Researcher: The target is a DUF3224 domain-containing protein from Pseudomonadota: MRPRWLLLTPLALIAAAAAPERTPMHHATGTFEVKMTPEAQGDAPADGLPTSRMAIAKTFIGGMTGTATGTMLAAGTPQPGHPAGYVAIDQFSGSVDGKAGSFLLLHRGTIDKAGGAELSVIIAPDSGTGALEGIAGTFEIKIEGGKHEYDLAYTLPAA

The starting minibinder is: DDDNTKTLSVLAALKNPDMPSDIIVEQLMAELREKYDDVEYEYKKFQLPIGGNVLSVTVTLPKDAPLTANEVLKKAQKLIDEQ

Backbone model:
């Protein structure tokens, strides 16, 4: 009987790299004023929806202080029984909780035939500058009595 | 389904939610009806989830009228700015 060689392969332990540390979630809240300026209006194609392009200018008071400028592209009309969809990019410049910098906000919205509306707004990854470098989060809008209230829920890289 | 009409749809920007959209649209229709026959319309104010208030105006008139959506928008926005 010939002896068999047992080849033992060493088990390599791969240590998972720890995720970079981030602050807890912060909330910057306040109000903004908004000016919309129509730039273009497209006719509907024969079996499609009308389109529009609007400039957006916002001025922020509260936890966010500064301005945002950008553009909305929309299709459809926000009327009962008529769906609509829209996207926007605006760039905030100013301060968040006393930290100076800028970042992009990306908006995606829908309005269904029943009038149900959904809006998603995120901070574009890696768009933060200055003291806001590495900022990540979401932006919520609540409108009561014509006032535009906001809540920026964000994190930063830990110091 | 109307073979001899066209529809023009525009979104105009309101200064605030309390603007008198009925008066603005009546003035718009009066201006359009000076030049065009058989003008029908509907309108609605909306508060956009992204922020701001818009006046949605839909105009229906004969297909051969040379009116464009951008001309309707320009007239509507001028009337809004004058309020």

Modeller: All structures and outcomes here are computed predictions, with no laboratory measurement behind them.

Researcher: What does A13V+F46Y+L73F+Q77N do to the binder? A13 touches target M36 and P38, F46 touches P78, and helix residues L73 and Q77 rest on P38.

Modeller: It is predicted to impair binding severely, and no reliable complex emerges. Three replacements surround target P38, so crowding there is plausible, though none is tested alone.

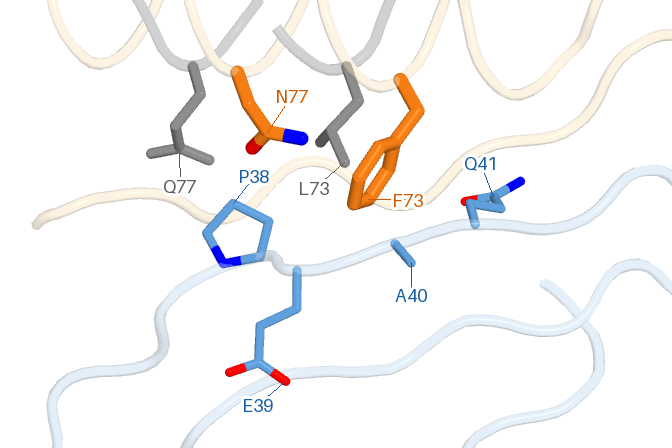
L73F and Q77N near target P38 and Q41, with old side chains gray, new ones orange and target residues blue. These views use one predicted model apiece and draw its polar contacts as dashes; the description keeps to bonds found in a majority of the models.

Researcher: And Q47H+I50W+A69S? Binder Q47 lies against target I143, loop residue I50 against M72, Y86 and H107, and A69 against Q41.

Modeller: This comes out far behind in the prediction, without a dependable binding arrangement. Tryptophan may be too large for the loop's site, but no contacts are available to check that.

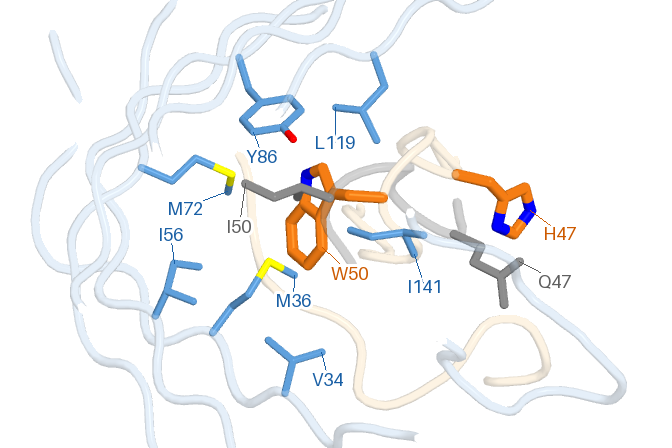
I50W and Q47H beside target M72, Y86 and L119.

Researcher: What about K44R+P49Q+G51A? Binder P49 contacts target L119, while K44 only grazes Q79 and G51 skims V34, M36, I143 and H148.

Modeller: The variant is predicted to be strongly deleterious, and its placement is uncertain. Proline and glycine often shape tight turns, so losing both could distort the loop.

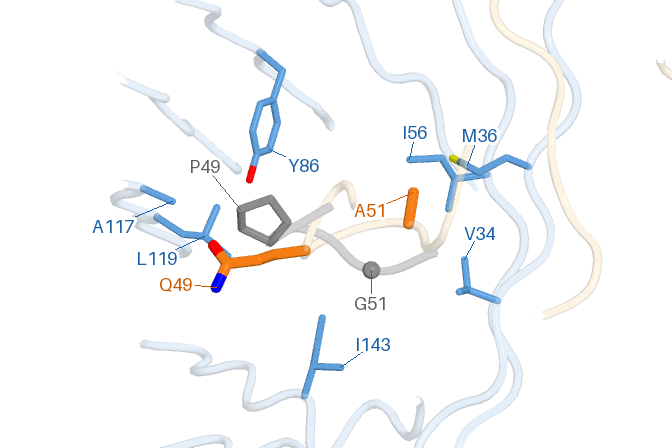
P49Q and G51A near target V34, L119 and I143.

Researcher: How does V10A+K44A+I50D fare? Binder V10 touches target Q41, K44 hardly reaches Q79, and I50 sits against M72, Y86 and H107.

Modeller: It is predicted to improve binding and becomes the baseline. Binder D50 forms a salt bridge with target K58 and hydrogen bonds with Y86 and H107. A10 still touches Q41, and A44 settles against Q79. The aspartate probably helps by satisfying polar groups that isoleucine cannot, although the alanines may contribute.

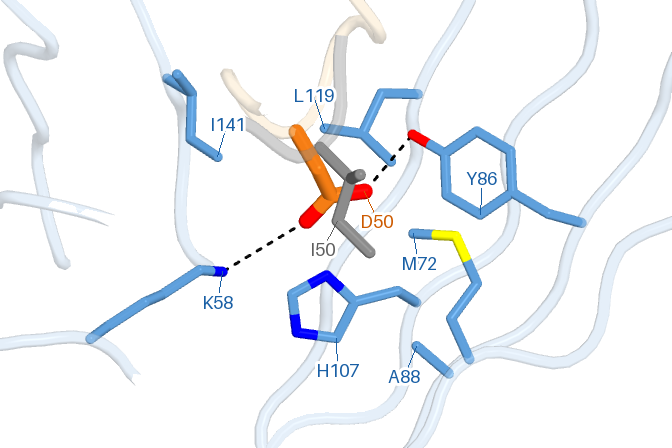
I50D among target K58, Y86 and H107.

Researcher: What happens with S9Y+L11Y+A13M+A69Q? Binder S9 touches target P50, A13 touches M36 and P38, and A69 meets Q41. L11 rests on M54 and P78, with a backbone hydrogen bond to Q41.

Modeller: The prediction puts it far behind. Both tyrosines reach target T77, but binder Y11 leaves M54, Q69 makes only glancing contact, and S56 loses its P78 contact and backbone bond to Q79. Four larger side chains may push the surfaces out of register.

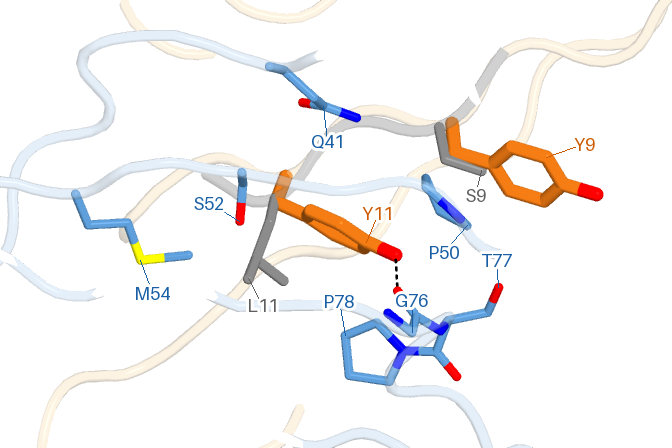
L11Y and S9Y near target Q41, P50 and T77.

Researcher: And Q47E+A69S, where binder Q47 leans on target I143 and A69 on Q41?

Modeller: This pair is predicted to be beneficial, and both are carried forward. Each keeps its packing and adds a hydrogen bond, binder E47 to target H148 and S69 to D43. Adding polar partners with little extra bulk likely explains the gain. A69S also appeared in an earlier losing variant, which points to its companions there.

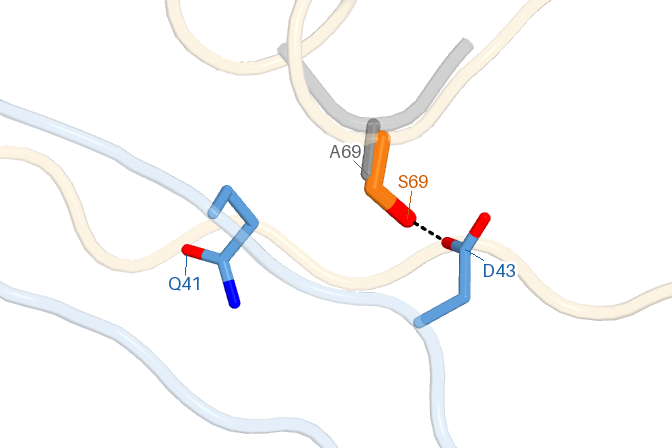
A69S beside target Q41 and D43.

Researcher: What of L11I+E47T+D50W+S56T? Binder L11 contacts target Q41, M54 and P78. E47 bonds to H148, D50 to K58, Y86 and H107, and S56 to Q79.

Modeller: A large loss of binding is predicted. Binder W50 lies against target M72, Y86, I111 and L119, but the salt bridge and its neighbouring hydrogen bonds disappear. T47 loses the H148 bond, and T56 keeps only part of the hold on Q79. Hydrophobic contact seems a poor substitute for this polar network.

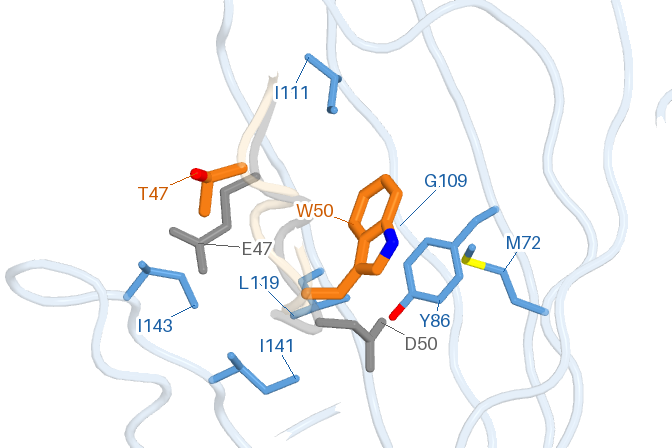
D50W and E47T near target M72, Y86 and I143.

Researcher: How about E42H+A44V+S69T+L73F? Binder E42 brushes target Q79 and H82, A44 touches Q79, S69 bonds to D43, and L73 covers P38 and Q41.

Modeller: It is predicted to be highly deleterious. Binder V44 and F73 keep their partners, but T69 loses the bond to target D43, and S9 its backbone bond to Q41. The bulkier helix face may fit less well.

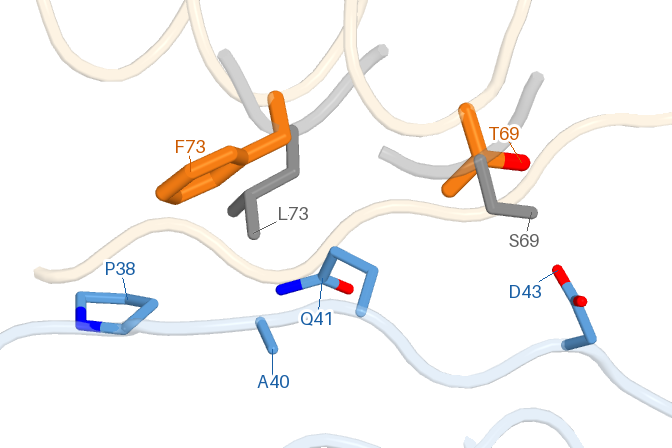
L73F and S69T beside target P38, Q41 and D43.

Researcher: What does A10K+S56A+N70D+L73M give? Binder A10 is just within reach of target Q41, S56 bonds to Q79, N70 bonds to the Q41 backbone, and L73 rests on P38 and Q41.

Modeller: That comes out behind in the prediction. Binder K10 and D70 gain bonds to the target backbone, and M73 touches P38 and E39. However, A56 no longer bonds to Q79, and binder S9 and L11 lose their backbone bonds to Q41. The new links apparently fail to compensate.

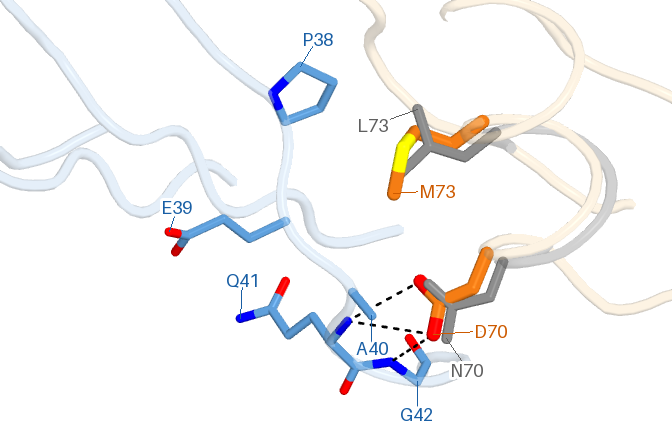
N70D and L73M along target P38 to G42.

Researcher: And L11I+N70Q? Binder L11 bonds to target Q41 and touches M54 and P78, while N70 bonds to the Q41 backbone.

Modeller: The pair is predicted to be neutral, so the baseline stays. Binder I11 reproduces leucine's contacts and Q70 keeps the hydrogen bond, as suits such conservative replacements.

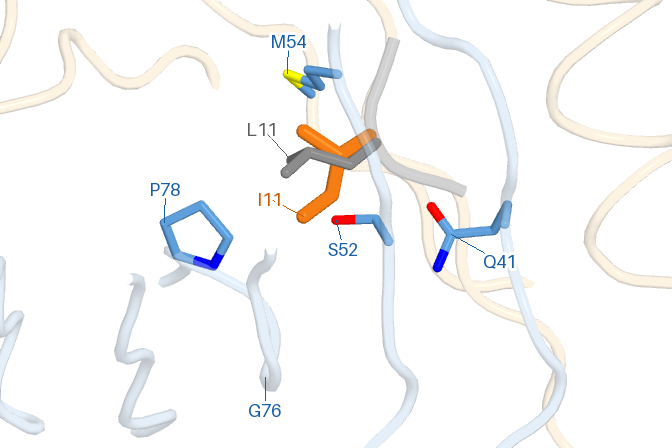
L11I near target Q41, M54 and P78.

Researcher: What about L11R+A44H+F46W+V57L? Binder L11 sits on target M54 and P78, A44 on Q79, and F46 on P78 and I111. V57 scarcely meets Q79.

Modeller: It is predicted to impair binding. Binder H44 reaches target P80 and W46 bonds to the P78 backbone, but R11 leaves M54 and S56 loses Q79 altogether. Larger neighbours may displace the target loop that carries Q79.

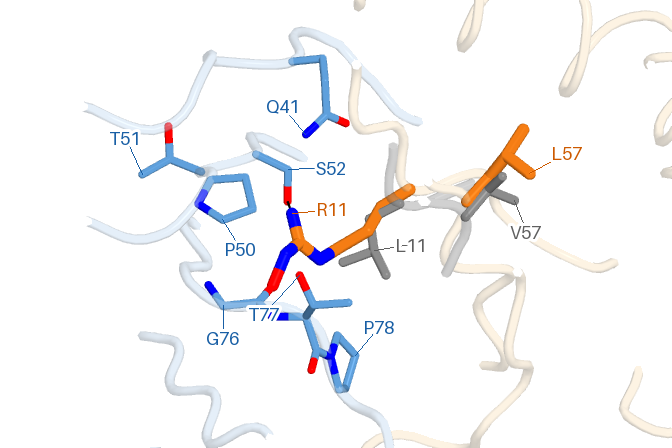
L11R and V57L near target Q41, T77 and P78.

Researcher: How does L11I+Y43H+L67I compare? Binder L11 contacts target Q41, M54 and P78, Y43 grazes Q79, and L67 has no lasting partner.

Modeller: Essentially no change is predicted, and nothing is kept. Binder I11 holds the same partners, while H43 and I67 remain peripheral, which probably explains the tolerance.

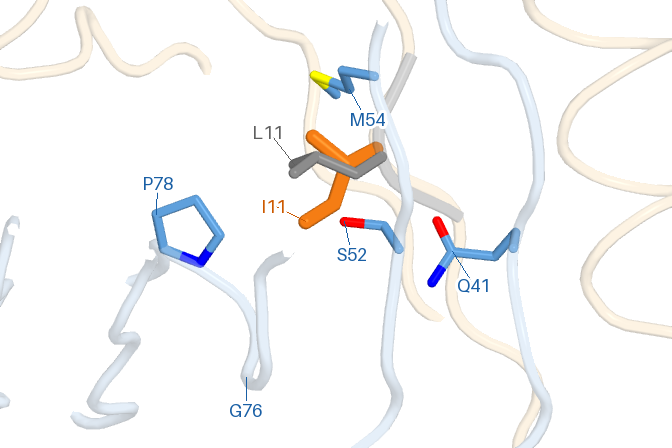
L11I beside target Q41, S52, M54 and P78.

Researcher: And E42Y+S56K+T58S+S69N? Binder E42 skims target Q79 and H82, S56 and T58 bond to Q79, and S69 bonds to D43.

Modeller: This falls far behind in the prediction. Binder Y42 meets target P80, and K56 and S58 bond to the backbone between T77 and Q79. Meanwhile N69 abandons Q41 and D43 for P50, and A44 loses Q79. The two serines may fit where longer side chains force a rearrangement.

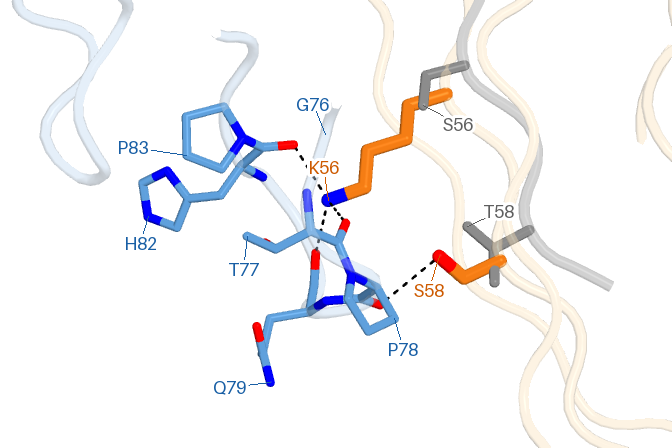
S56K and T58S near target T77, P78 and Q79.

Researcher: What follows from L11I+T58D? Binder L11 touches target Q41, M54 and P78, and T58 donates or accepts a hydrogen bond at Q79.

Modeller: The predicted effect is neutral, leaving the baseline unchanged. Binder I11 again matches leucine, while D58 loses the bond to target Q79, suggesting that this particular bond matters little.

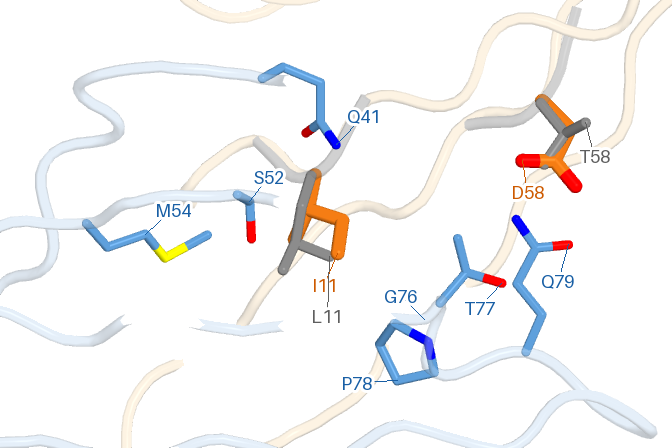
L11I and T58D near target M54, T77 and Q79.

Researcher: What about S9V+A12T+E42A+L48K? Binder S9 contacts target Q41 and P50, and L48 lies on M36 and M72. A12 lightly touches P38 and M54, as E42 does Q79 and H82.

Modeller: Binding is predicted to be badly impaired, with no trustworthy placement. Putting a charged lysine against two target methionines is a plausible cause, though it is not isolated.

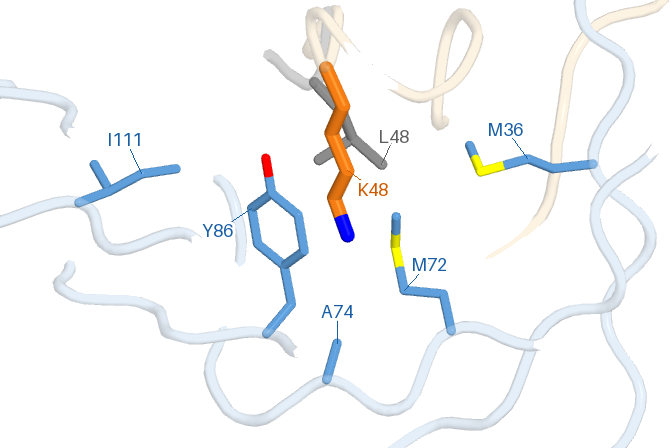
L48K near target M36, M72 and Y86.

Researcher: And L11I+F46V+V54M+N70Q? Binder L11 contacts target Q41, M54 and P78, F46 contacts P78 and I111, V54 lies on M36 and M54, and N70 bonds to the Q41 backbone.

Modeller: It comes out ahead in the prediction and becomes the baseline. Binder I11 and M54 keep their partners, V46 retains only target P78, and Q70 bonds to the backbone of both E39 and Q41. Since L11I+N70Q was neutral, the gain probably involves F46V, V54M or both. Flexible methionine may fit the target's methionines better, but the contacts do not settle this.

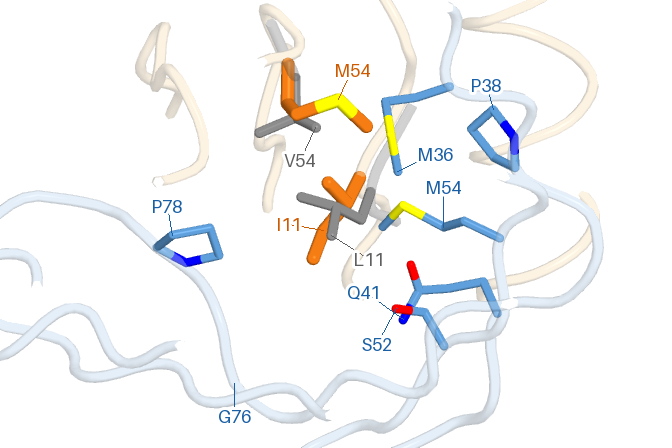
L11I and V54M near target M36, M54 and P78.

Researcher: What does L8M+A44V+S56E+V57K do? Binder A44 touches target Q79, and S56 rests on P78 and bonds to Q79. L8 only brushes D43, and V57 brushes Q79.

Modeller: It is predicted to be severely deleterious, and no convincing complex forms. Larger side chains at binder positions 44 and 56 may crowd the target's Q79 loop.

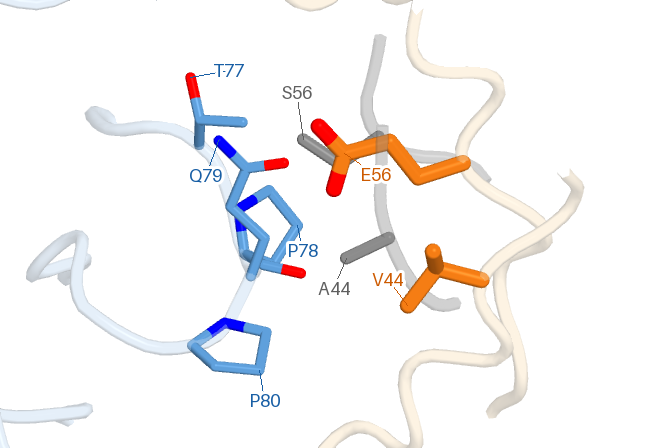
S56E and A44V beside target P78, Q79 and P80.

Researcher: Which design is best overall?

Modeller: The one carrying V10A+L11I+K44A+F46V+Q47E+I50D+V54M+A69S+N70Q, which has a confidently modelled interface and is far ahead of the start in predicted binding: DDDNTKTLSAIAALKNPDMPSDIIVEQLMAELREKYDDVEYEYAKVELPDGGNMLSVTVTLPKDAPLTSQEVLKKAQKLIDEQ

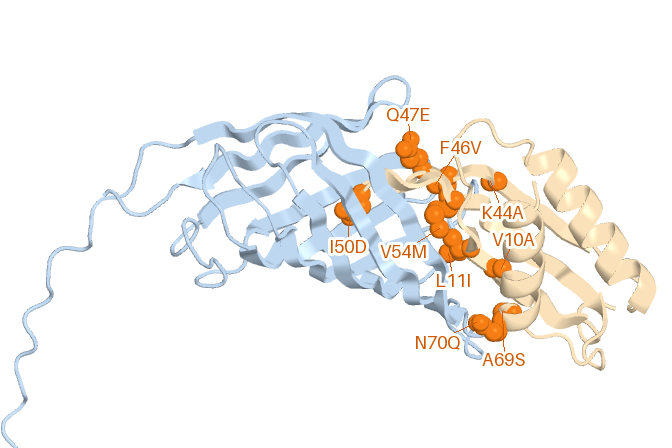
The whole final complex, with the target pale blue, the binder pale orange and side chains that differ from the start as orange spheres.

Researcher: What does this target want from a binder?

Modeller: The predictions favor a polar anchor flanked by moderately sized hydrophobic residues, although most evidence comes from combined replacements. Binder D50 supplies the anchor, meeting target K58, Y86 and H107, while E47 bonds to H148. Keeping P49 and G51 probably preserves the loop's shape.

For packing, they favor binder L48 against target M72, methionine at 54 against M36 and M54, valine at 46 against P78, and leucine or isoleucine at 11, whose backbone bonds to Q41. Binder A13 and L73 cover target P38.

Around the target's loops, they favor small side chains: binder A44 and S56 at Q79, and S69 at D43. An amide at binder 70 bonds to the Q41 backbone. Avoid tryptophan at binder 50, positive charge at 11 or 48, phenylalanine at 73, and enlarging A13, A44, S56 or S69, all of which appear only in variants predicted to bind worse.